Target sequence: MQKLLIDENLSPSLIGQANDKGFVCSHVNYLGLTGRKDWELKAAILDGDWTFITNNGVDFRGPAKKPGSQGVYANISLHAGLICIDAPGGLNMESQKRLFDLVLFNLEEHATLTNQVLQVTLSPDGSVELSRYGMPASI

Starting binder sequence: MRKLTPEERERIKQEMAEAWRQGKREFEVEFEDDGETLMVTGPKSLEVGLAALERLLDRAEERAQ

Predicted starting complex, target first:
Amino acid sequence: MQKLLIDENLSPSLIGQANDKGFVCSHVNYLGLTGRKDWELKAAILDGDWTFITNNGVDFRGPAKKPGSQGVYANISLHAGLICIDAPGGLNMESQKRLFDLVLFNLEEHATLTNQVLQVTLSPDGSVELSRYGMPASI
Amino acid sequence: MRKLTPEERERIKQEMAEAWRQGKREFEVEFEDDGETLMVTGPKSLEVGLAALERLLDRAEERAQ
């Protein structure tokens, strides 16, 4: 069972959606990690084997073109996955819930996210784009 | 993901167009060589959906560089 950890800028109310589908889920606010430096958060994520969910993908994944080349996940050879939510037109409670439902559906329908990124982008035109790819980049 | 030929790219777009013709609002492709997957969901308009698919394909190609 994947354990989901939600970053501080996303709503803790998403925990209920995950629990309703049988996922273990928490939020950085409930683990005392709010406002912690990247290396402290990295340690907690790895020690807890969390699949981490953020709307600040560049900080964690680095540039999308070269995932894992920079950011918190750089030099990590084994992790439980990173989920990056992006909404160039804005992210409100309604869109967070909508995108998180798609995340949960993807996690149910596909293999575990070990050493992968799930990128979820809500385009201004209303389409949602999802992609799964490896991090670190490998064959 | 290996770089797609123009023919392969056109075939993927035609598959999405067929899905929309059948009334679907989501389309997914998985690339067997590295397990990468791409999905578009939400738009009723095929034109909007194809634009989203093109963005995903472009980003996947950039990662393959």

The target was a bacterial DUF5615 domain-containing protein. In the starting model, binder strand 2 paired with the edge of a target strand, with backbone hydrogen bonds from binder T37, M39 and T41 to target R132, L130 and V128. Target L102 and H110 lay to one side of this pairing. On the other, binder helix 2 ran past target D125 and E129 toward K65, P67 and Y133. All structures and binding effects described here were computed, and none was measured. Each candidate carried binder mutations made on the best design so far.

T41->V changed a strand 2 residue that packed against target L102 and V128. Its predicted effect was improved target engagement relative to the starting design, and it was carried forward. Valine kept the L102 contact and the backbone bond to V128, although packing on V128 and a contact between binder P43 and target S127 disappeared. Exchanging a hydroxyl for a methyl probably suited the nonpolar surroundings while retaining the β-branched shape that strands favor.

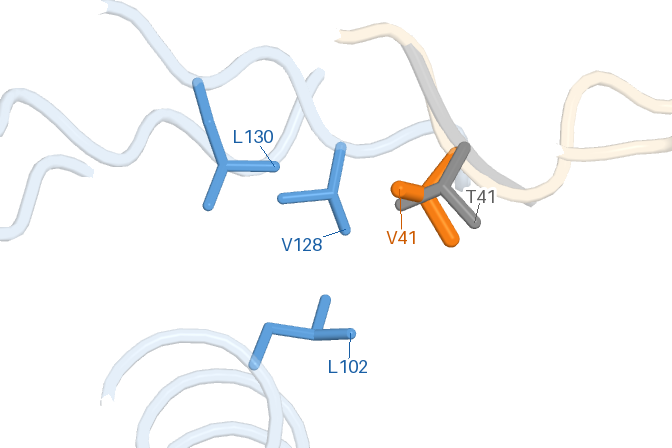
Binder T41->V near target L102, V128 and L130, with old side chains gray, new ones orange and target residues blue in all close-ups. Each close-up shows one of several predicted models, with close polar atoms joined by dashes; the discussion ignores those that don't recur across predictions.

T37->I/G42->A/L56->P altered the strand residue bonded to target R132, a loop glycine that grazed R98, G126 and S127, and a helix 2 leucine resting on E129. This candidate was predicted to be a far worse binder than the best design so far. It could not be placed reliably on the target. Proline may have disrupted helix 2, although the other mutations could have contributed.

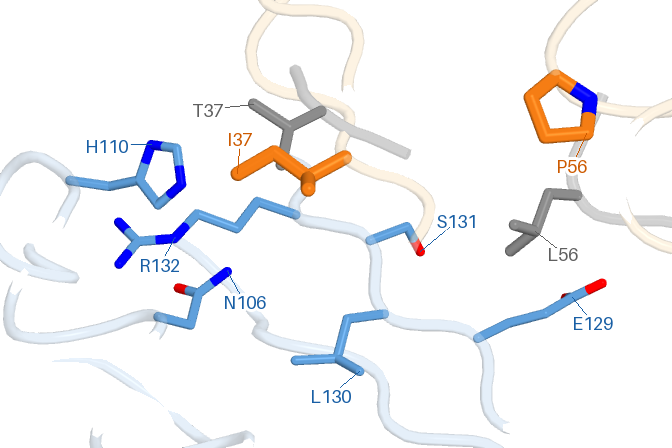
Binder T37->I and L56->P near target H110, E129, S131 and R132.

E36->V/T37->E/V48->T replaced two strand 2 residues, which contacted target Y133 and R132, and a helix 2 valine lying against D125. In the prediction, this amounted to a neutral change. E37 kept the backbone bond and added hydrogen bonds to target N106 and H110, while T48 still packed on D125. However, V36 only brushed Y133 and binder E28 lost its bond to H110, so gains and losses may have cancelled.

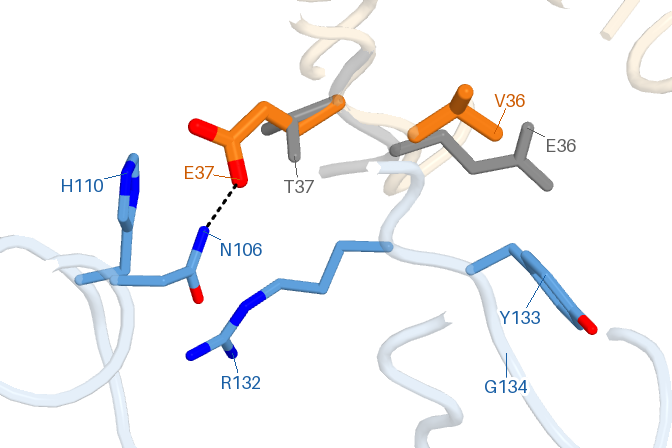
Binder T37->E and E36->V near target N106, H110, R132 and Y133.

E28->R/R55->Q/E62->D involved a strand 1 hydrogen bond to target H110, helix 2 salt bridges to D125 and E129, and packing against K65, respectively. Next to the best design so far, the candidate was expected to bind far less well. R28 kept the H110 bond and added a salt bridge to target E109, but Q55 made no persistent contact and D62 scarcely reached K65. Binder V41 and V48 also lost packing. Removing the positive charge beside two target carboxylates was a plausible cause.

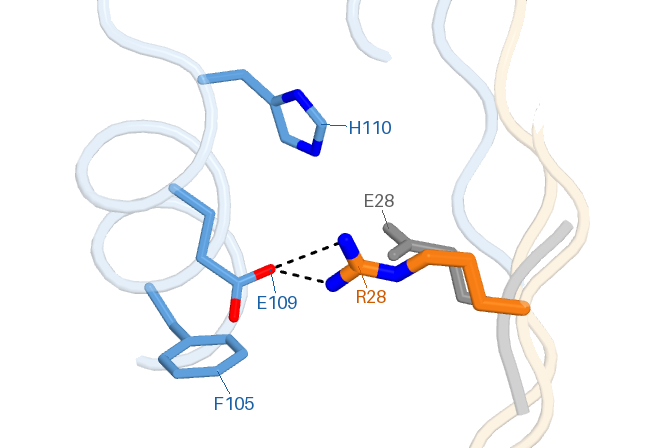
Binder E28->R near target F105, E109 and H110.

A52->G/R59->Q/R63->Q changed three helix 2 residues: A52 packed on target E129, R59 formed a salt bridge with it, and R63 lay against K65, P67 and Y133. Predicted affinity was far lower than for the best design so far. No dependable bound arrangement emerged. Glycine could have loosened the helix while the glutamines gave up charge and reach, but these effects were not separable.

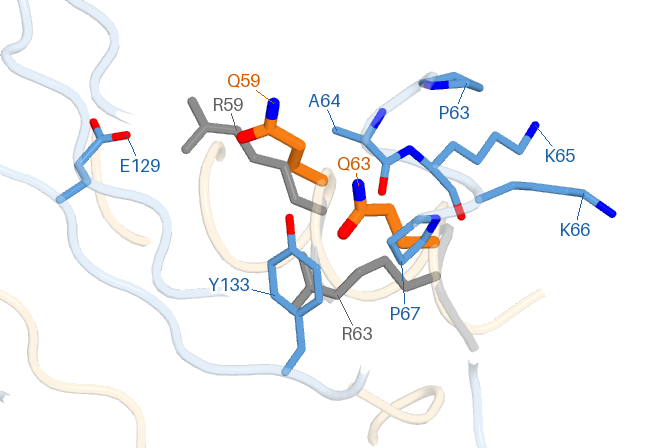
Binder R63->Q and R59->Q, superimposed on the earlier design's pose, near target K65, P67, E129 and Y133.

R63->A, on its own, shortened the helix 2 side chain that met target K65, P67 and Y133. With this mutation, affinity was expected to fall sharply. Alanine made only glancing contact with target A64 and K65. Binder T37 gained packing on target H110, while V41 lost it on L102. The long arginine side chain apparently bridged a gap to the target loop and Y133 that a methyl group could not span.

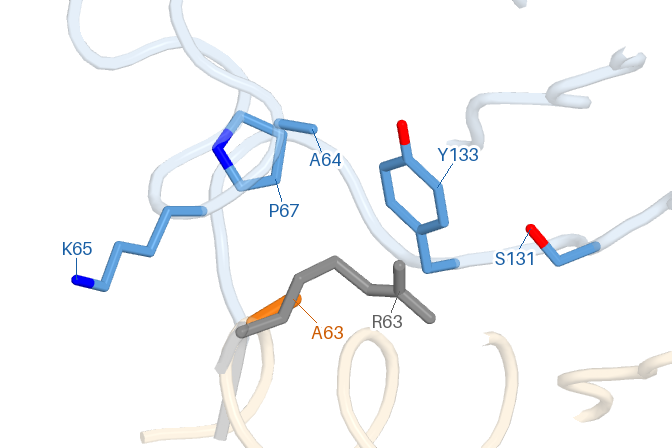
Binder R63->A near target A64, K65, P67 and Y133.

M39->Q/R59->M/R63->K replaced the strand residue that bonded to and packed on target L130, the arginine paired with E129, and the arginine against K65, P67 and Y133. Modelled engagement was greatly reduced relative to the best design so far. Q39 and K63 preserved their predecessors' contacts, with K63 also reaching target A64, whereas M59 had no lasting partner. The missing salt bridge may have mattered, as may a polar amide beside L130 or lysine's lack of a flat guanidinium group.

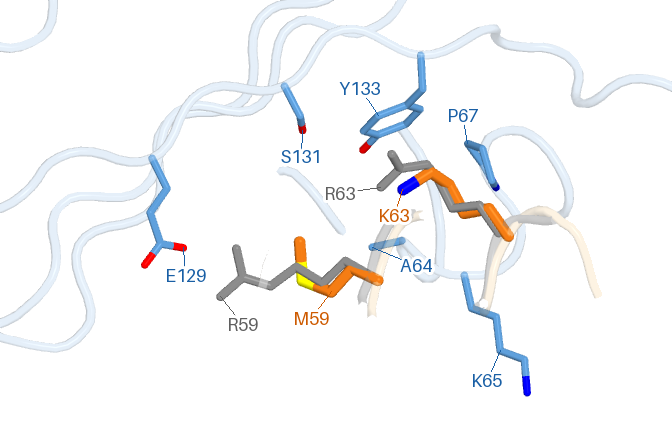
Binder R63->K and R59->M near target K65, P67, E129 and Y133.

E36->M/L38->W/E62->F put large hydrophobic side chains at two strand 2 positions, which had touched target Y133 and S131, and one helix 2 position, which had touched K65. The candidate was predicted to be a much poorer binder than the best design so far. Its position on the target was uncertain, so no contacts could be assigned. Tryptophan may have crowded the strand pairing, though it was not examined alone.

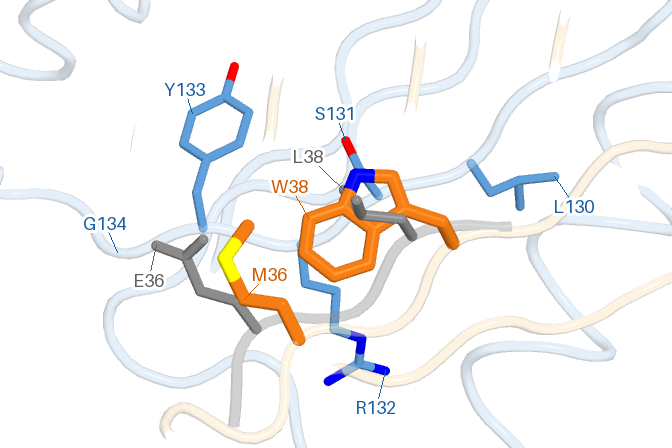
Binder E36->M and L38->W near target L130, S131, R132 and Y133.

T37->R lengthened the strand 2 residue whose backbone bonded to target R132. The computed result was essentially no change, and the mutation was not kept. Arginine preserved that bond, hydrogen-bonded to and packed on target H110, and was accompanied by renewed contact between binder P43 and target S127. Since glutamate had also been tolerated, position 37 seemed to contribute mainly through its backbone.

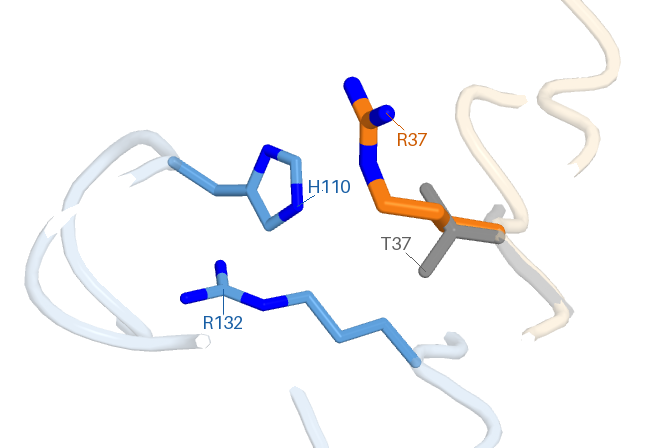
Binder T37->R near target H110 and R132.

V41->I/V48->Y/A52->H enlarged the strand residue against target L102 and the helix residues against D125 and E129. The candidate was predicted to bind about as well as the best design so far and was not adopted. I41 additionally reached target L130, Y48 stayed on D125, and H52 hydrogen-bonded to D125, S127 and E129. Binder M39 lost its packing on L130 and R59 its salt bridge to E129, suggesting that the larger residues partly displaced existing contacts.

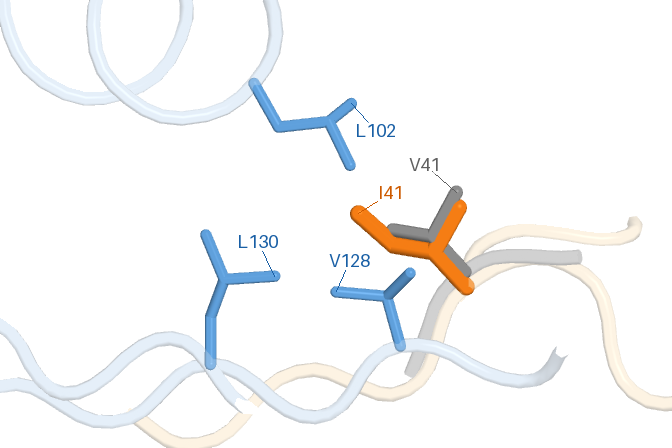
Binder V41->I near target L102, V128 and L130.

E28->R/L38->V/R63->P affected the strand 1 partner of target H110, the strand 2 residue against S131, and the helix residue against K65, P67 and Y133. Computed affinity was much lower than for the best design so far. The model did not settle on a credible complex. Proline lacks arginine's reach and distorts helices, so, given the R63->A result, that mutation alone might have been sufficient.

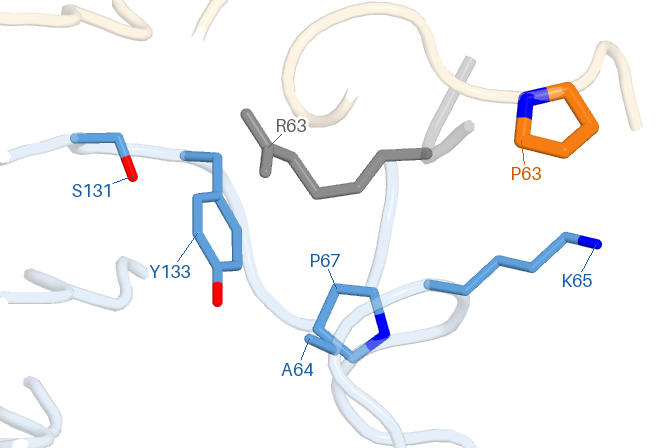
Binder R63->P, overlaid on the earlier design's pose, near target A64, K65, P67 and Y133.

E26->M/M39->T/P43->A changed a strand 1 glutamate with no regular target contact, the strand 2 methionine on target L130, and a loop proline that skimmed S127. With these mutations, affinity was expected to rise, and the candidate became the best design so far. M26 packed on target F105, T39 kept both the backbone bond and the packing with L130, and A43 remained peripheral. Binder V41 also gained packing on target V128. Covering the aromatic F105 with a flexible nonpolar side chain was a likely benefit, but no mutation could be credited individually.

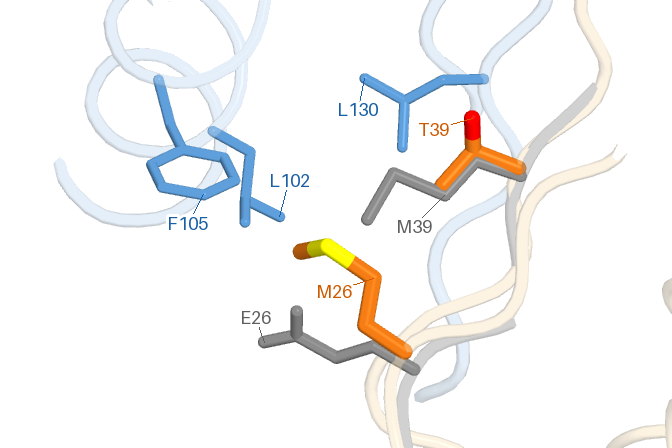
Binder M39->T and E26->M near target L102, F105 and L130.

A17->V/V48->I/L56->F enlarged a helix 1 residue without steady target contact and two helix 2 residues that rested on target D125 and E129. Predicted engagement was far weaker than for the best design so far. V17 still made no contact and I48 remained on D125, but F56 packed on S131 in place of E129. Binder G35 gained a backbone bond to target Q116, while R55 lost its bonds to S123 and D125, and V41 its packing on V128. The added bulk may have shifted helix 2.

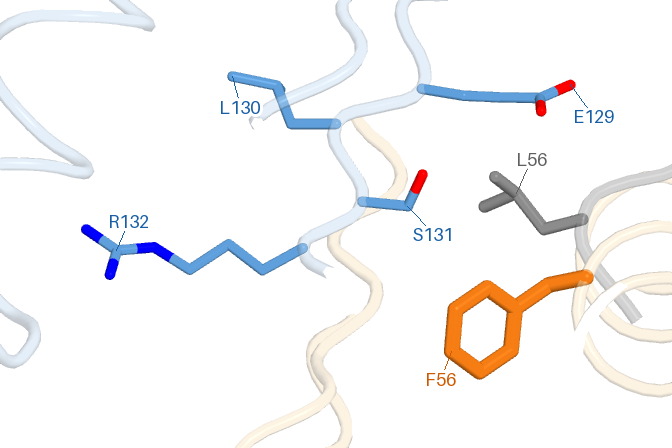
Binder L56->F near target E129, L130, S131 and R132.

R63->D reversed the charge of the helix residue against target K65, P67 and Y133. The candidate was modelled as a far worse binder than the best design so far. Aspartate hardly touched target A64 and K65, and a new salt bridge from binder E62 to target K65 did not compensate. As with alanine, the side chain was probably too short, even though its charge complemented the nearby lysine.

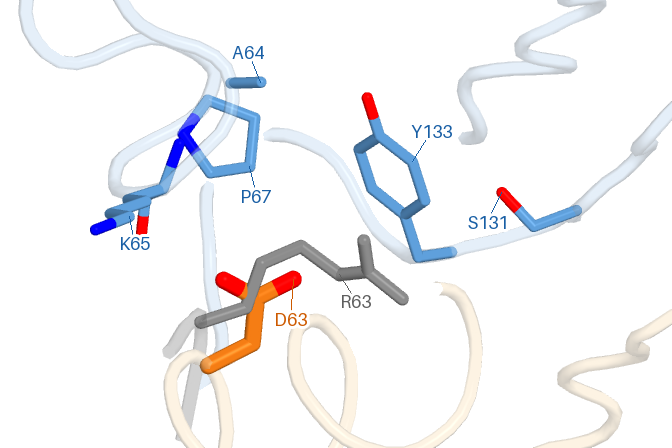
Binder R63->D near target A64, K65, P67 and Y133.

E28->T replaced the strand 1 glutamate that hydrogen-bonded to target H110. The predicted effect was neutral, and E28 was retained. Threonine made only marginal contact with the histidine. That hydrogen bond therefore seemed to contribute little, perhaps because water could satisfy the same groups.

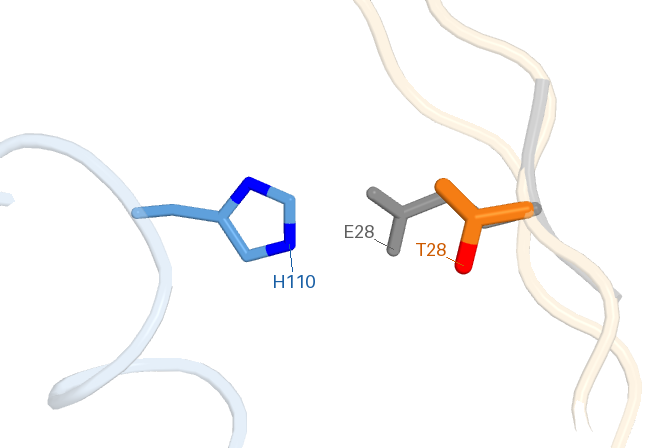
Binder E28->T near target H110.

G35->A/L38->N/V41->A changed three strand 2 residues. G35 lightly touched target Q116, L38 now only grazed L130 and S131, and V41 packed on L102 and V128. The candidate was predicted to bind less well than the best design so far. A35 gained a backbone hydrogen bond to Q116 and N38 a hydrogen bond to S131, while A41 kept its backbone bond and L102 contact but lost packing on V128. The polar gains may not have repaid the loss of nonpolar bulk.

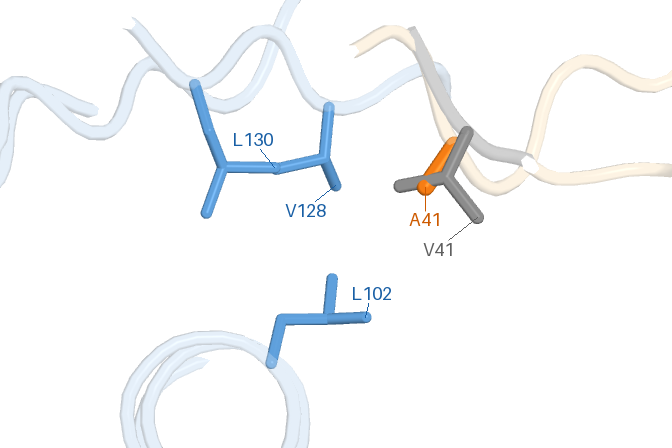
Binder V41->A near target L102, V128 and L130.

E36->L/R55->H/L56->F replaced the strand residue on target Y133, the helix arginine bonded to S123, D125 and E129, and the neighboring leucine on E129. Predicted affinity was far below that of the best design so far. L36 still packed on Y133, but H55 held no stable contact and F56 again lay against S131. Binder V41 and V48 lost their packing, despite new contacts from G35 and K44. Histidine, shorter and mostly uncharged, probably could not replace the salt bridges, although F56 may have shared responsibility.

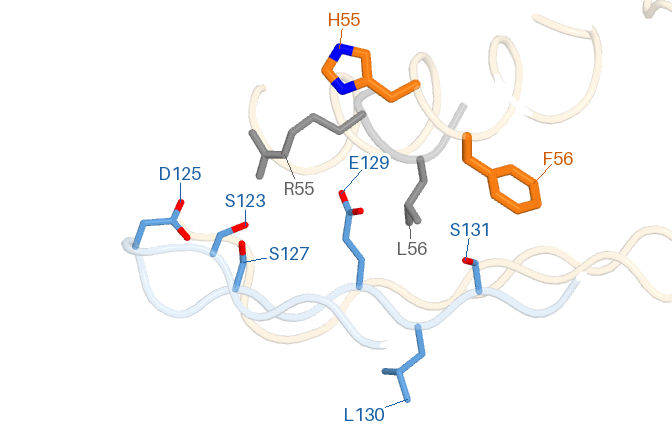
Binder R55->H and L56->F near target S123, D125, E129 and S131.

The best design overall carried E26->M/M39->T/T41->V/P43->A. It was predicted to bind far better than the starting design, and its interface was modelled with confidence.

Final binder sequence: MRKLTPEERERIKQEMAEAWRQGKRMFEVEFEDDGETLTVVGAKSLEVGLAALERLLDRAEERAQ

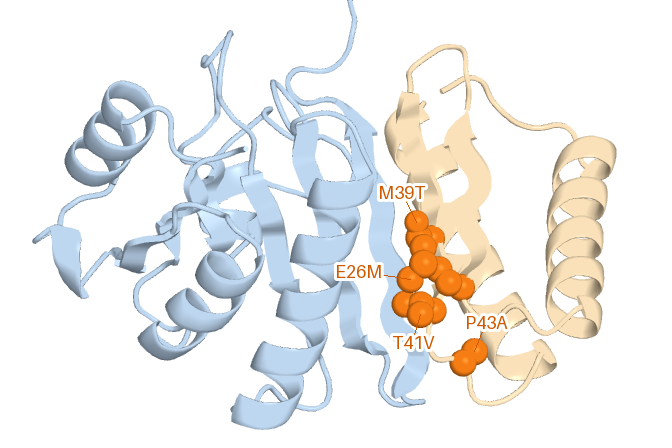
The final complex, with the target pale blue, the binder pale orange and side chains that differed from the start as orange spheres.

Overall, the predictions favored a binder strand paired through positions 37, 39 and 41 with target R132, L130 and V128. Binder position 41 was best served by a branched nonpolar residue against target L102 and V128. Methionine at 26, covering target F105, and threonine at 39 were favored as part of one combination. On helix 2, the clearest preference was for arginine at 63, reaching target K65, P67 and Y133. Arginine at 55 beside target D125 and E129, arginine at 59 and leucine at 56 also appeared worth keeping, although each was only replaced alongside other mutations. Binder positions 28 and 37 were more permissive, and side-chain bonds to target H110 brought no evident predicted gain.

The predictions argued against short side chains at binder position 63 and, less directly, against removing the positive charges facing target D125 and E129, introducing proline or glycine into helix 2, or placing bulky aromatic residues at 38 or 56.